Client: My target is thioredoxin from the Terrabacteria group: MAVEVREINGEELDQLVKQGKVLVDFYSKTCGPCKMLGFVLKDVAKSVGGVEIVTVDFDANKEAVEKYGVESYPTMIVFNDGQEVTRVKGLQQKPKIINMIG

My starting design is an 81-residue minibinder: DEADEEQMYYFQLILKINELVKNGEITKKEFKRRYRAIEKLLKEFARKYIKDKDERAEFYDFVEEIRDIFFEQNGVSNDDD

In silico complex, binder last:
Amino acid sequence: MAVEVREINGEELDQLVKQGKVLVDFYSKTCGPCKMLGFVLKDVAKSVGGVEIVTVDFDANKEAVEKYGVESYPTMIVFNDGQEVTRVKGLQQKPKIINMIG
Amino acid sequence: DEADEEQMYYFQLILKINELVKNGEITKKEFKRRYRAIEKLLKEFARKYIKDKDERAEFYDFVEEIRDIFFEQNGVSNDDD
């Protein structure tokens, strides 16, 4: 039942968000706050279900960055059945992230 | 929980001193000194709250990785002086 955080590309993200609940973290490999958030997300994944938690490399997926209007990293976006529910920039605490997932 | 709040506090301290050094409000030497103190606290945190040996090792690797990122971005070396 544990959710695992997995990395995907922009094309996979486009398909994934069409159905169900998805939390995506746009990140950069050389970004300290991004690494911190990634670690927090691994912990969140142990506490939640019914959501796909994924990461997308900001630097490697410029088309997705432009398509989803991502201005900075890290940025988390929550989708529910193809609709963006919320987004937040920067490092966030576990309770806030769980609340975003709903 | 209490562990989650403590970990986040140390992360925010790192981010604050990173802001201060980038703004010129503290020197690179002072940034390194403060960073090393926070790093020690993170490692003590791991010993206190992360009992599984493999999980604790993963946390130590993470701590070293973020240190390297912040040090490189601010032109600071890991040399022990």

How does it sit?

Consultant: Helices 1 and 3 face the target. Binder F11, I14, L15, F62 and F70 gather around target M36, while binder F59 and F62 lie against target F39. Binder E65 forms a salt bridge with target K35. These structures, like every gain, loss or neutral result we discuss, are computed estimates rather than measurements.

Client: What happens with D4Y in helix 1 and Q73N in helix 3?

Consultant: Predicted affinity rises, and this becomes the parent sequence, the best so far and the base for further swaps. Binder D4 pairs with target K94 but sits near the negative target D43. Tyrosine rests against K94 and may relieve that repulsion. Binder N73 keeps glutamine's hydrogen bond to the target T30 backbone. Neither swap can take the credit alone.

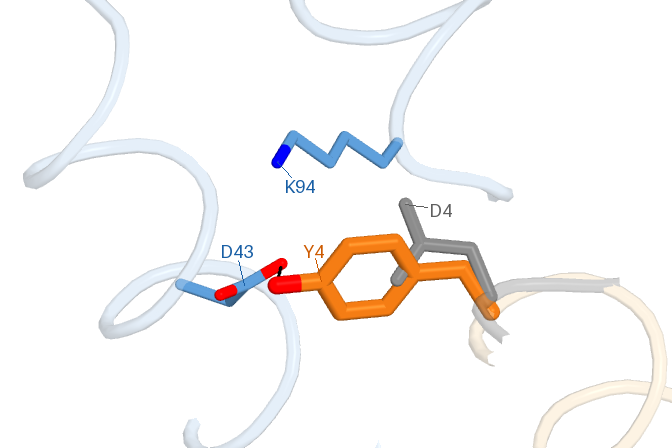
D4Y near target D43 and K94, with the old side chain gray, the new one orange and target residues blue. The close-ups each come from a single predicted structure, whose polar contacts are dashed; only those that persist from model to model count as bonds in the text.

Client: And F11N, in helix 1?

Consultant: It ranks worse, so F11 stays. Phenylalanine touches target M36 and L91, whereas asparagine reaches only M36. That methionine also loses binder F62 and gains binder I66. A small polar amide probably suits this greasy patch poorly.

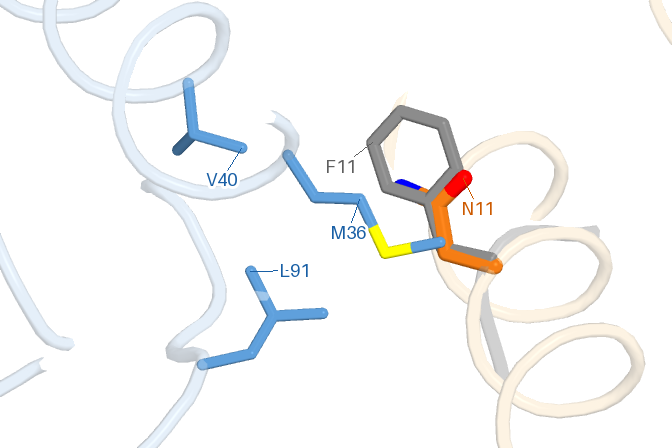
F11N with target M36, V40 and L91.

Client: What about F11L?

Consultant: The predicted effect is about neutral, and the parent sequence stands. Leucine also keeps target M36 and loses target L91, with binder I66 again picking up M36. Comparing it with asparagine suggests that hydrophobic character matters more here than reaching L91.

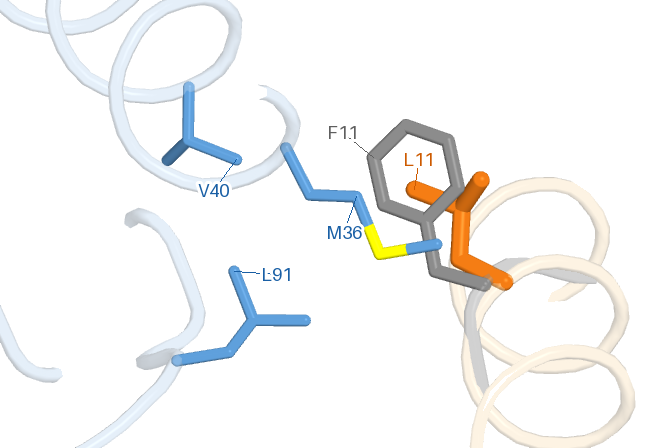
F11L with target M36, V40 and L91.

Client: The next step pairs Y4K with E55N, in helix 3.

Consultant: Predicted affinity falls sharply, and neither is kept. Tyrosine's packing against target K94 gives way to a lysine that only grazes target D43. Binder E55 has a salt bridge to target K46, while asparagine finds no lasting partner. Either loss could matter, as could placing a positive charge near K94.

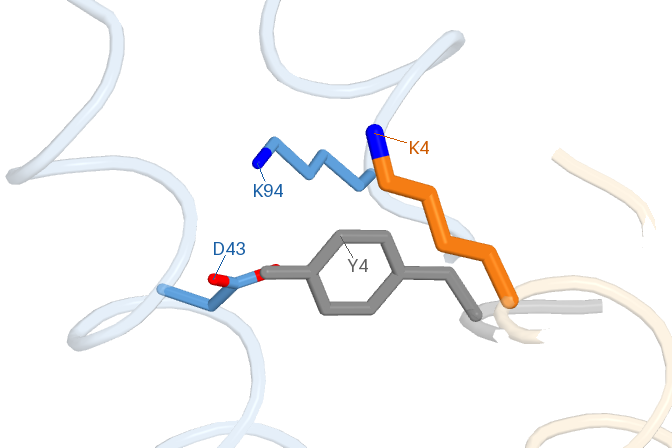
Y4K with target D43 and K94.

Client: How does E65W in helix 3 fare?

Consultant: It ranks far worse and is dropped. Glutamate both lies against target K35 and complements its charge. With tryptophan, the binder has no reliable modelled placement, so the new contacts are unknown. Losing the salt bridge and adding bulk are both plausible causes.

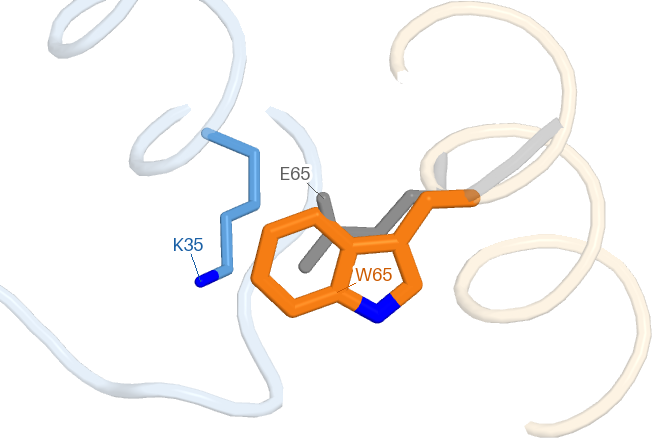
E65W laid onto the parent's pose, with target K35.

Client: Suppose helix 1 takes Q7Y and F11W together.

Consultant: The predicted effect is strongly negative, so both are discarded. In the parent sequence, Q7 just brushes target F39, and F11 fits against target M36 and L91. The variant cannot be placed with confidence. Larger rings may crowd this surface, but this step cannot separate their effects.

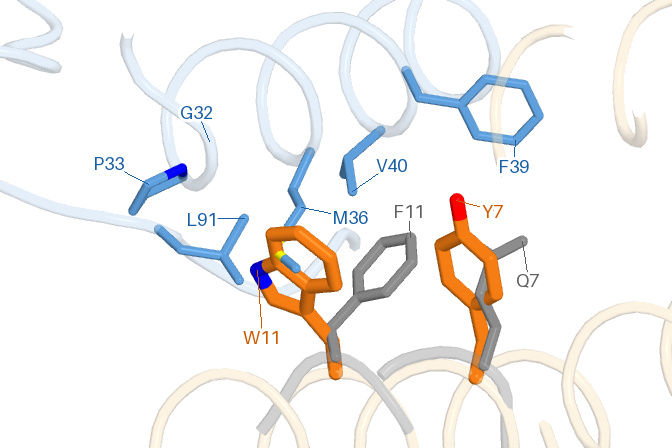
F11W and Q7Y laid onto the parent's pose, with target G32, P33, M36, F39, V40 and L91.

Client: What of M8K in helix 1 with F70L in helix 3?

Consultant: That pair ranks far worse and is not carried forward. Binder M8 ordinarily meets target L91 and Q93, and binder F70 covers target G32, P33 and M36. How the variant sits is uncertain. One swap puts a charge into a packing position and the other shrinks a hydrophobic side chain, so either might be responsible.

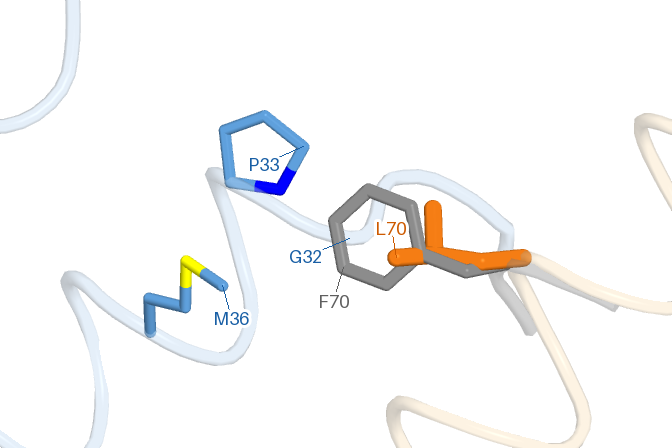
F70L laid onto the parent's pose, with target G32, P33 and M36.

Client: And I69E, in helix 3?

Consultant: There is a large fall in predicted affinity, so I69 remains. In the parent sequence it nestles against target T30, C31 and K35, while the glutamate variant yields no trustworthy arrangement. A nearby lysine might seem to invite an acid, but this spot appears to need nonpolar packing.

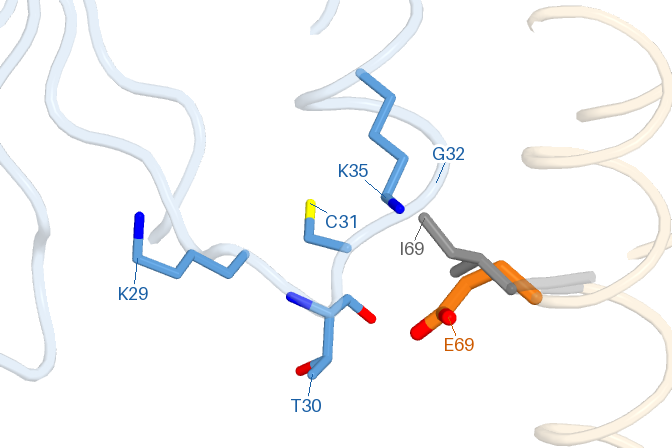
I69E with target K29, T30, C31, G32 and K35.

Client: What comes of L15K in helix 1 plus I66L in helix 3?

Consultant: The variant ranks far worse, leaving the parent sequence unchanged. Binder L15 normally contacts target P33 and M36, and binder I66 contacts target K35. No dependable pose emerges after the swaps. Burying lysine against proline and methionine would probably be costly, though this pair alone cannot assign blame.

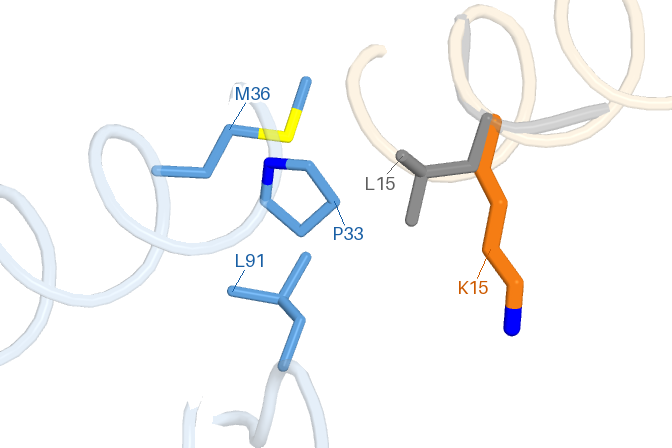
L15K laid onto the parent's pose, with target P33, M36 and L91.

Client: And I66L by itself?

Consultant: Predicted affinity rises, and L66 joins the parent sequence. Where isoleucine touches only target K35, leucine also reaches target G32 and M36. The two are the same size, so their different branching probably explains the better fit. This also points to L15K as the likely problem in the previous step.

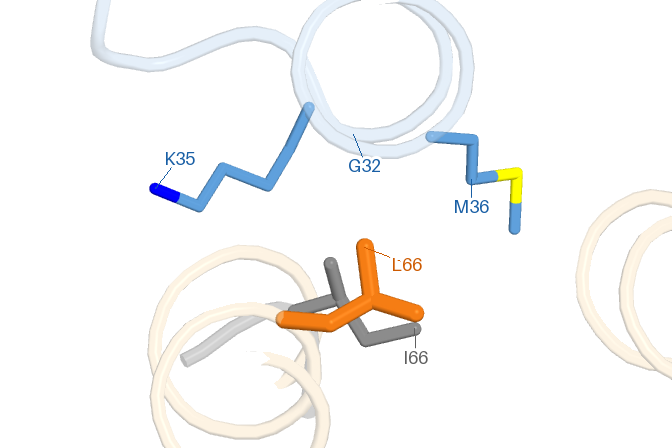
I66L with target G32, K35 and M36.

Client: What does E55W do?

Consultant: Its predicted effect is positive, so it is carried forward too. In this parent sequence, E55 only skims target K46. Tryptophan spreads across target F39, K42, D43 and K46, where its broad ring can presumably use both the aromatic surface and the lysines' hydrocarbon stems. That seems to outweigh losses elsewhere: binder Y4 gives up target Q93 and a hydrogen bond to the target K94 backbone, and binder I69 leaves target C31.

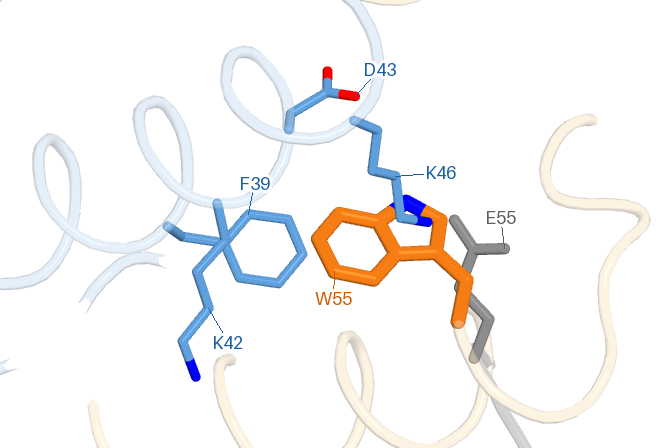
E55W with target F39, K42, D43 and K46.

Client: How about E58R, one turn along helix 3?

Consultant: It ranks worse, and E58 is retained. Glutamate has only glancing contact with target F39 and K42, and arginine only with F39. Such faint contacts explain little, although repulsion from the positive K42 is a reasonable guess.

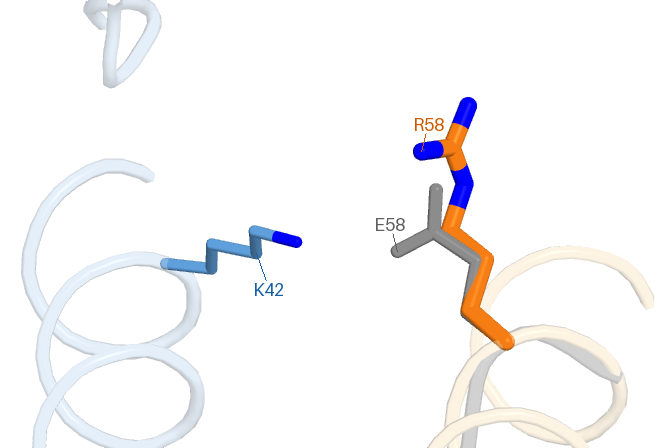
E58R with target K42.

Client: What does Q7Y do alone?

Consultant: Predicted affinity falls steeply, so Q7 stays. Glutamine scarcely reaches target F39 and V40, yet tyrosine leaves the binder without a convincing placement. There may simply be no room for a ring. This swap could account for the earlier result with F11W, whose own effect remains unknown.

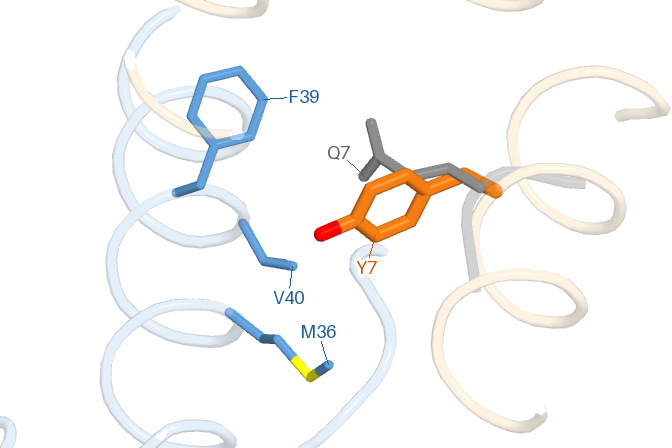
Q7Y laid onto the parent's pose, with target M36, F39 and V40.

Client: The next step combines F11M and F70T.

Consultant: The predicted effect is heavily negative, and both phenylalanines remain. Methionine holds target M36 but loses target L91. Threonine makes no stable contact where F70 covers target G32 and M36. Binder Y4 regains target Q93 and the K94 backbone, and binder E58 pairs with target K42, without making up the difference. Since leucine is tolerated at binder position 11, F70T is the likelier cause, but it is not isolated.

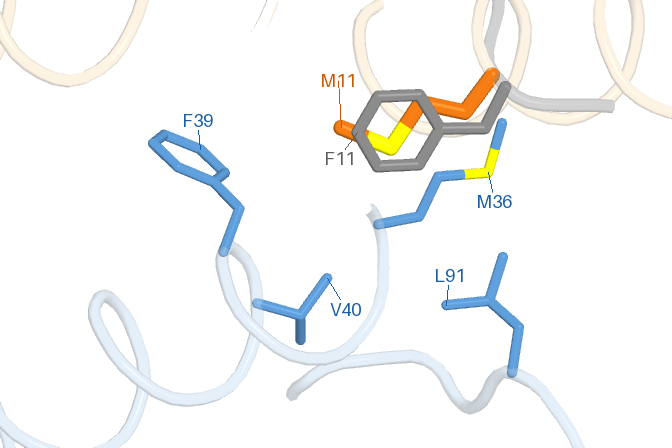
F11M with target M36, F39, V40 and L91.

Client: And Y4N?

Consultant: Predicted affinity is essentially unchanged, so the parent sequence keeps Y4. Tyrosine now leans on target P95, whereas asparagine hydrogen-bonds to target Q93. This position seems able to trade packing for a polar contact.

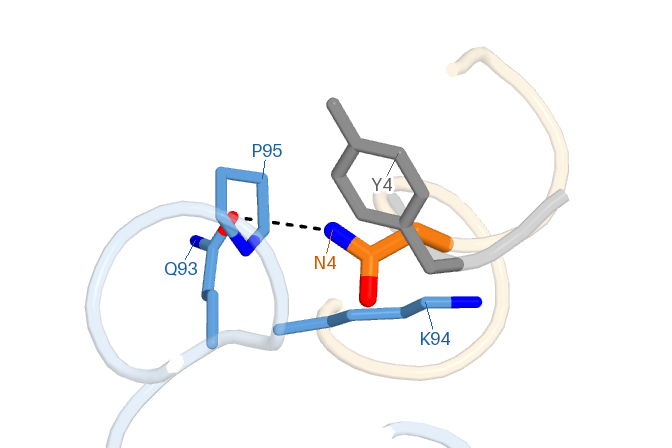
Y4N with target Q93, K94 and P95.

Client: What about F62L with E65I, both in helix 3?

Consultant: Together they rank far worse and are set aside. Binder F62 spans target K35, M36 and F39, but leucine merely brushes target M36 and V40. Isoleucine loses E65's packing and salt bridge with target K35. The binder also shifts, and its N73 lets go of the target T30 backbone. Either swap could drive that movement.

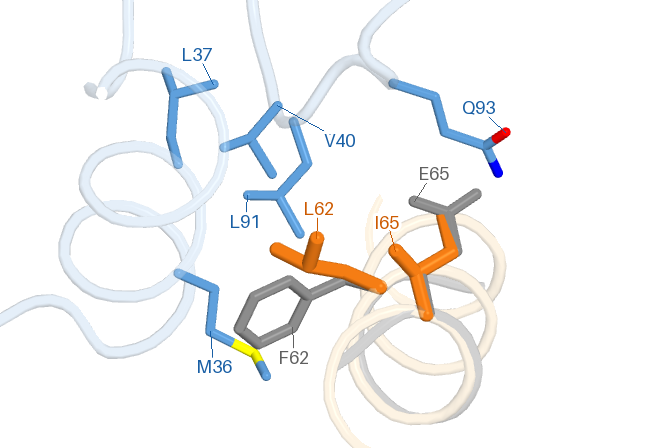
F62L and E65I, with the old binder laid onto the new pose beside target M36, L37, V40, L91 and Q93.

Client: And F62Y?

Consultant: Predicted affinity falls a long way, so F62 stays. Tyrosine keeps target K35 and F39 but loses target M36, and a new salt bridge between binder E58 and target K42 does not compensate. The only addition is a hydroxyl, which suggests a snug, nonpolar site with little tolerance for it.

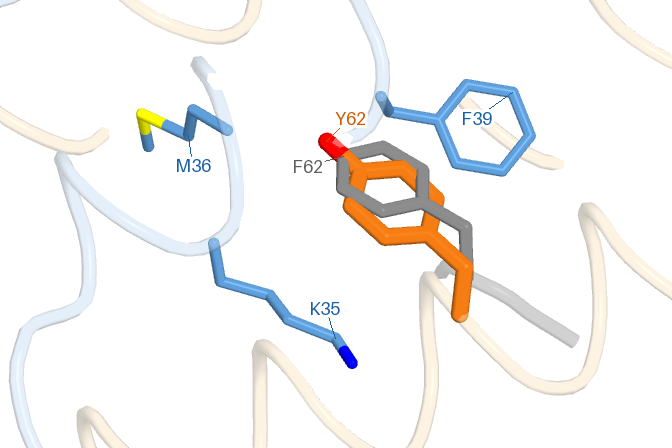
F62Y with target K35, M36 and F39.

Client: Which design comes out best overall?

Consultant: The one carrying D4Y, E55W, I66L and Q73N, which ranks far better than the start and has a confidently predicted interface: DEAYEEQMYYFQLILKINELVKNGEITKKEFKRRYRAIEKLLKEFARKYIKDKDWRAEFYDFVEELRDIFFENNGVSNDDD

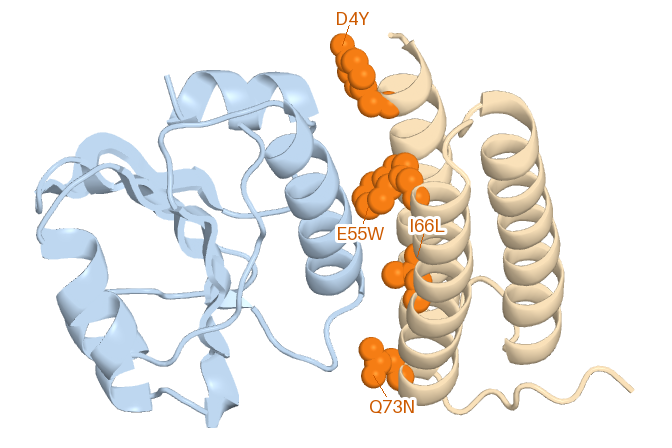
The final complex, with the target pale blue, the binder pale orange and the side chains changed from the start as orange spheres.

Client: So what does this target want from a binder?

Consultant: The predictions favor a close-fitting hydrophobic face around target M36, built from binder F11, I14, L15, F62, L66 and F70. Binder position 62 prefers phenylalanine to tyrosine, 66 prefers leucine to isoleucine, and 11 accepts phenylalanine or leucine. Beside target F39, they favor a broad ring at binder position 55, alongside binder F59. Around target K35, they favor glutamate at binder position 65 and nonpolar packing at 69. Binder M8 covers target L91, binder N73 hydrogen-bonds to the target T30 backbone, and binder position 4 takes either tyrosine or asparagine.

On the binder, the predictions argue against tyrosine at 7 or 62, asparagine at 11, arginine at 58, tryptophan at 65 and glutamate at 69. Lysine at 4, 8 or 15 and smaller side chains at 70 also look unfavorable, though that evidence comes only from paired swaps.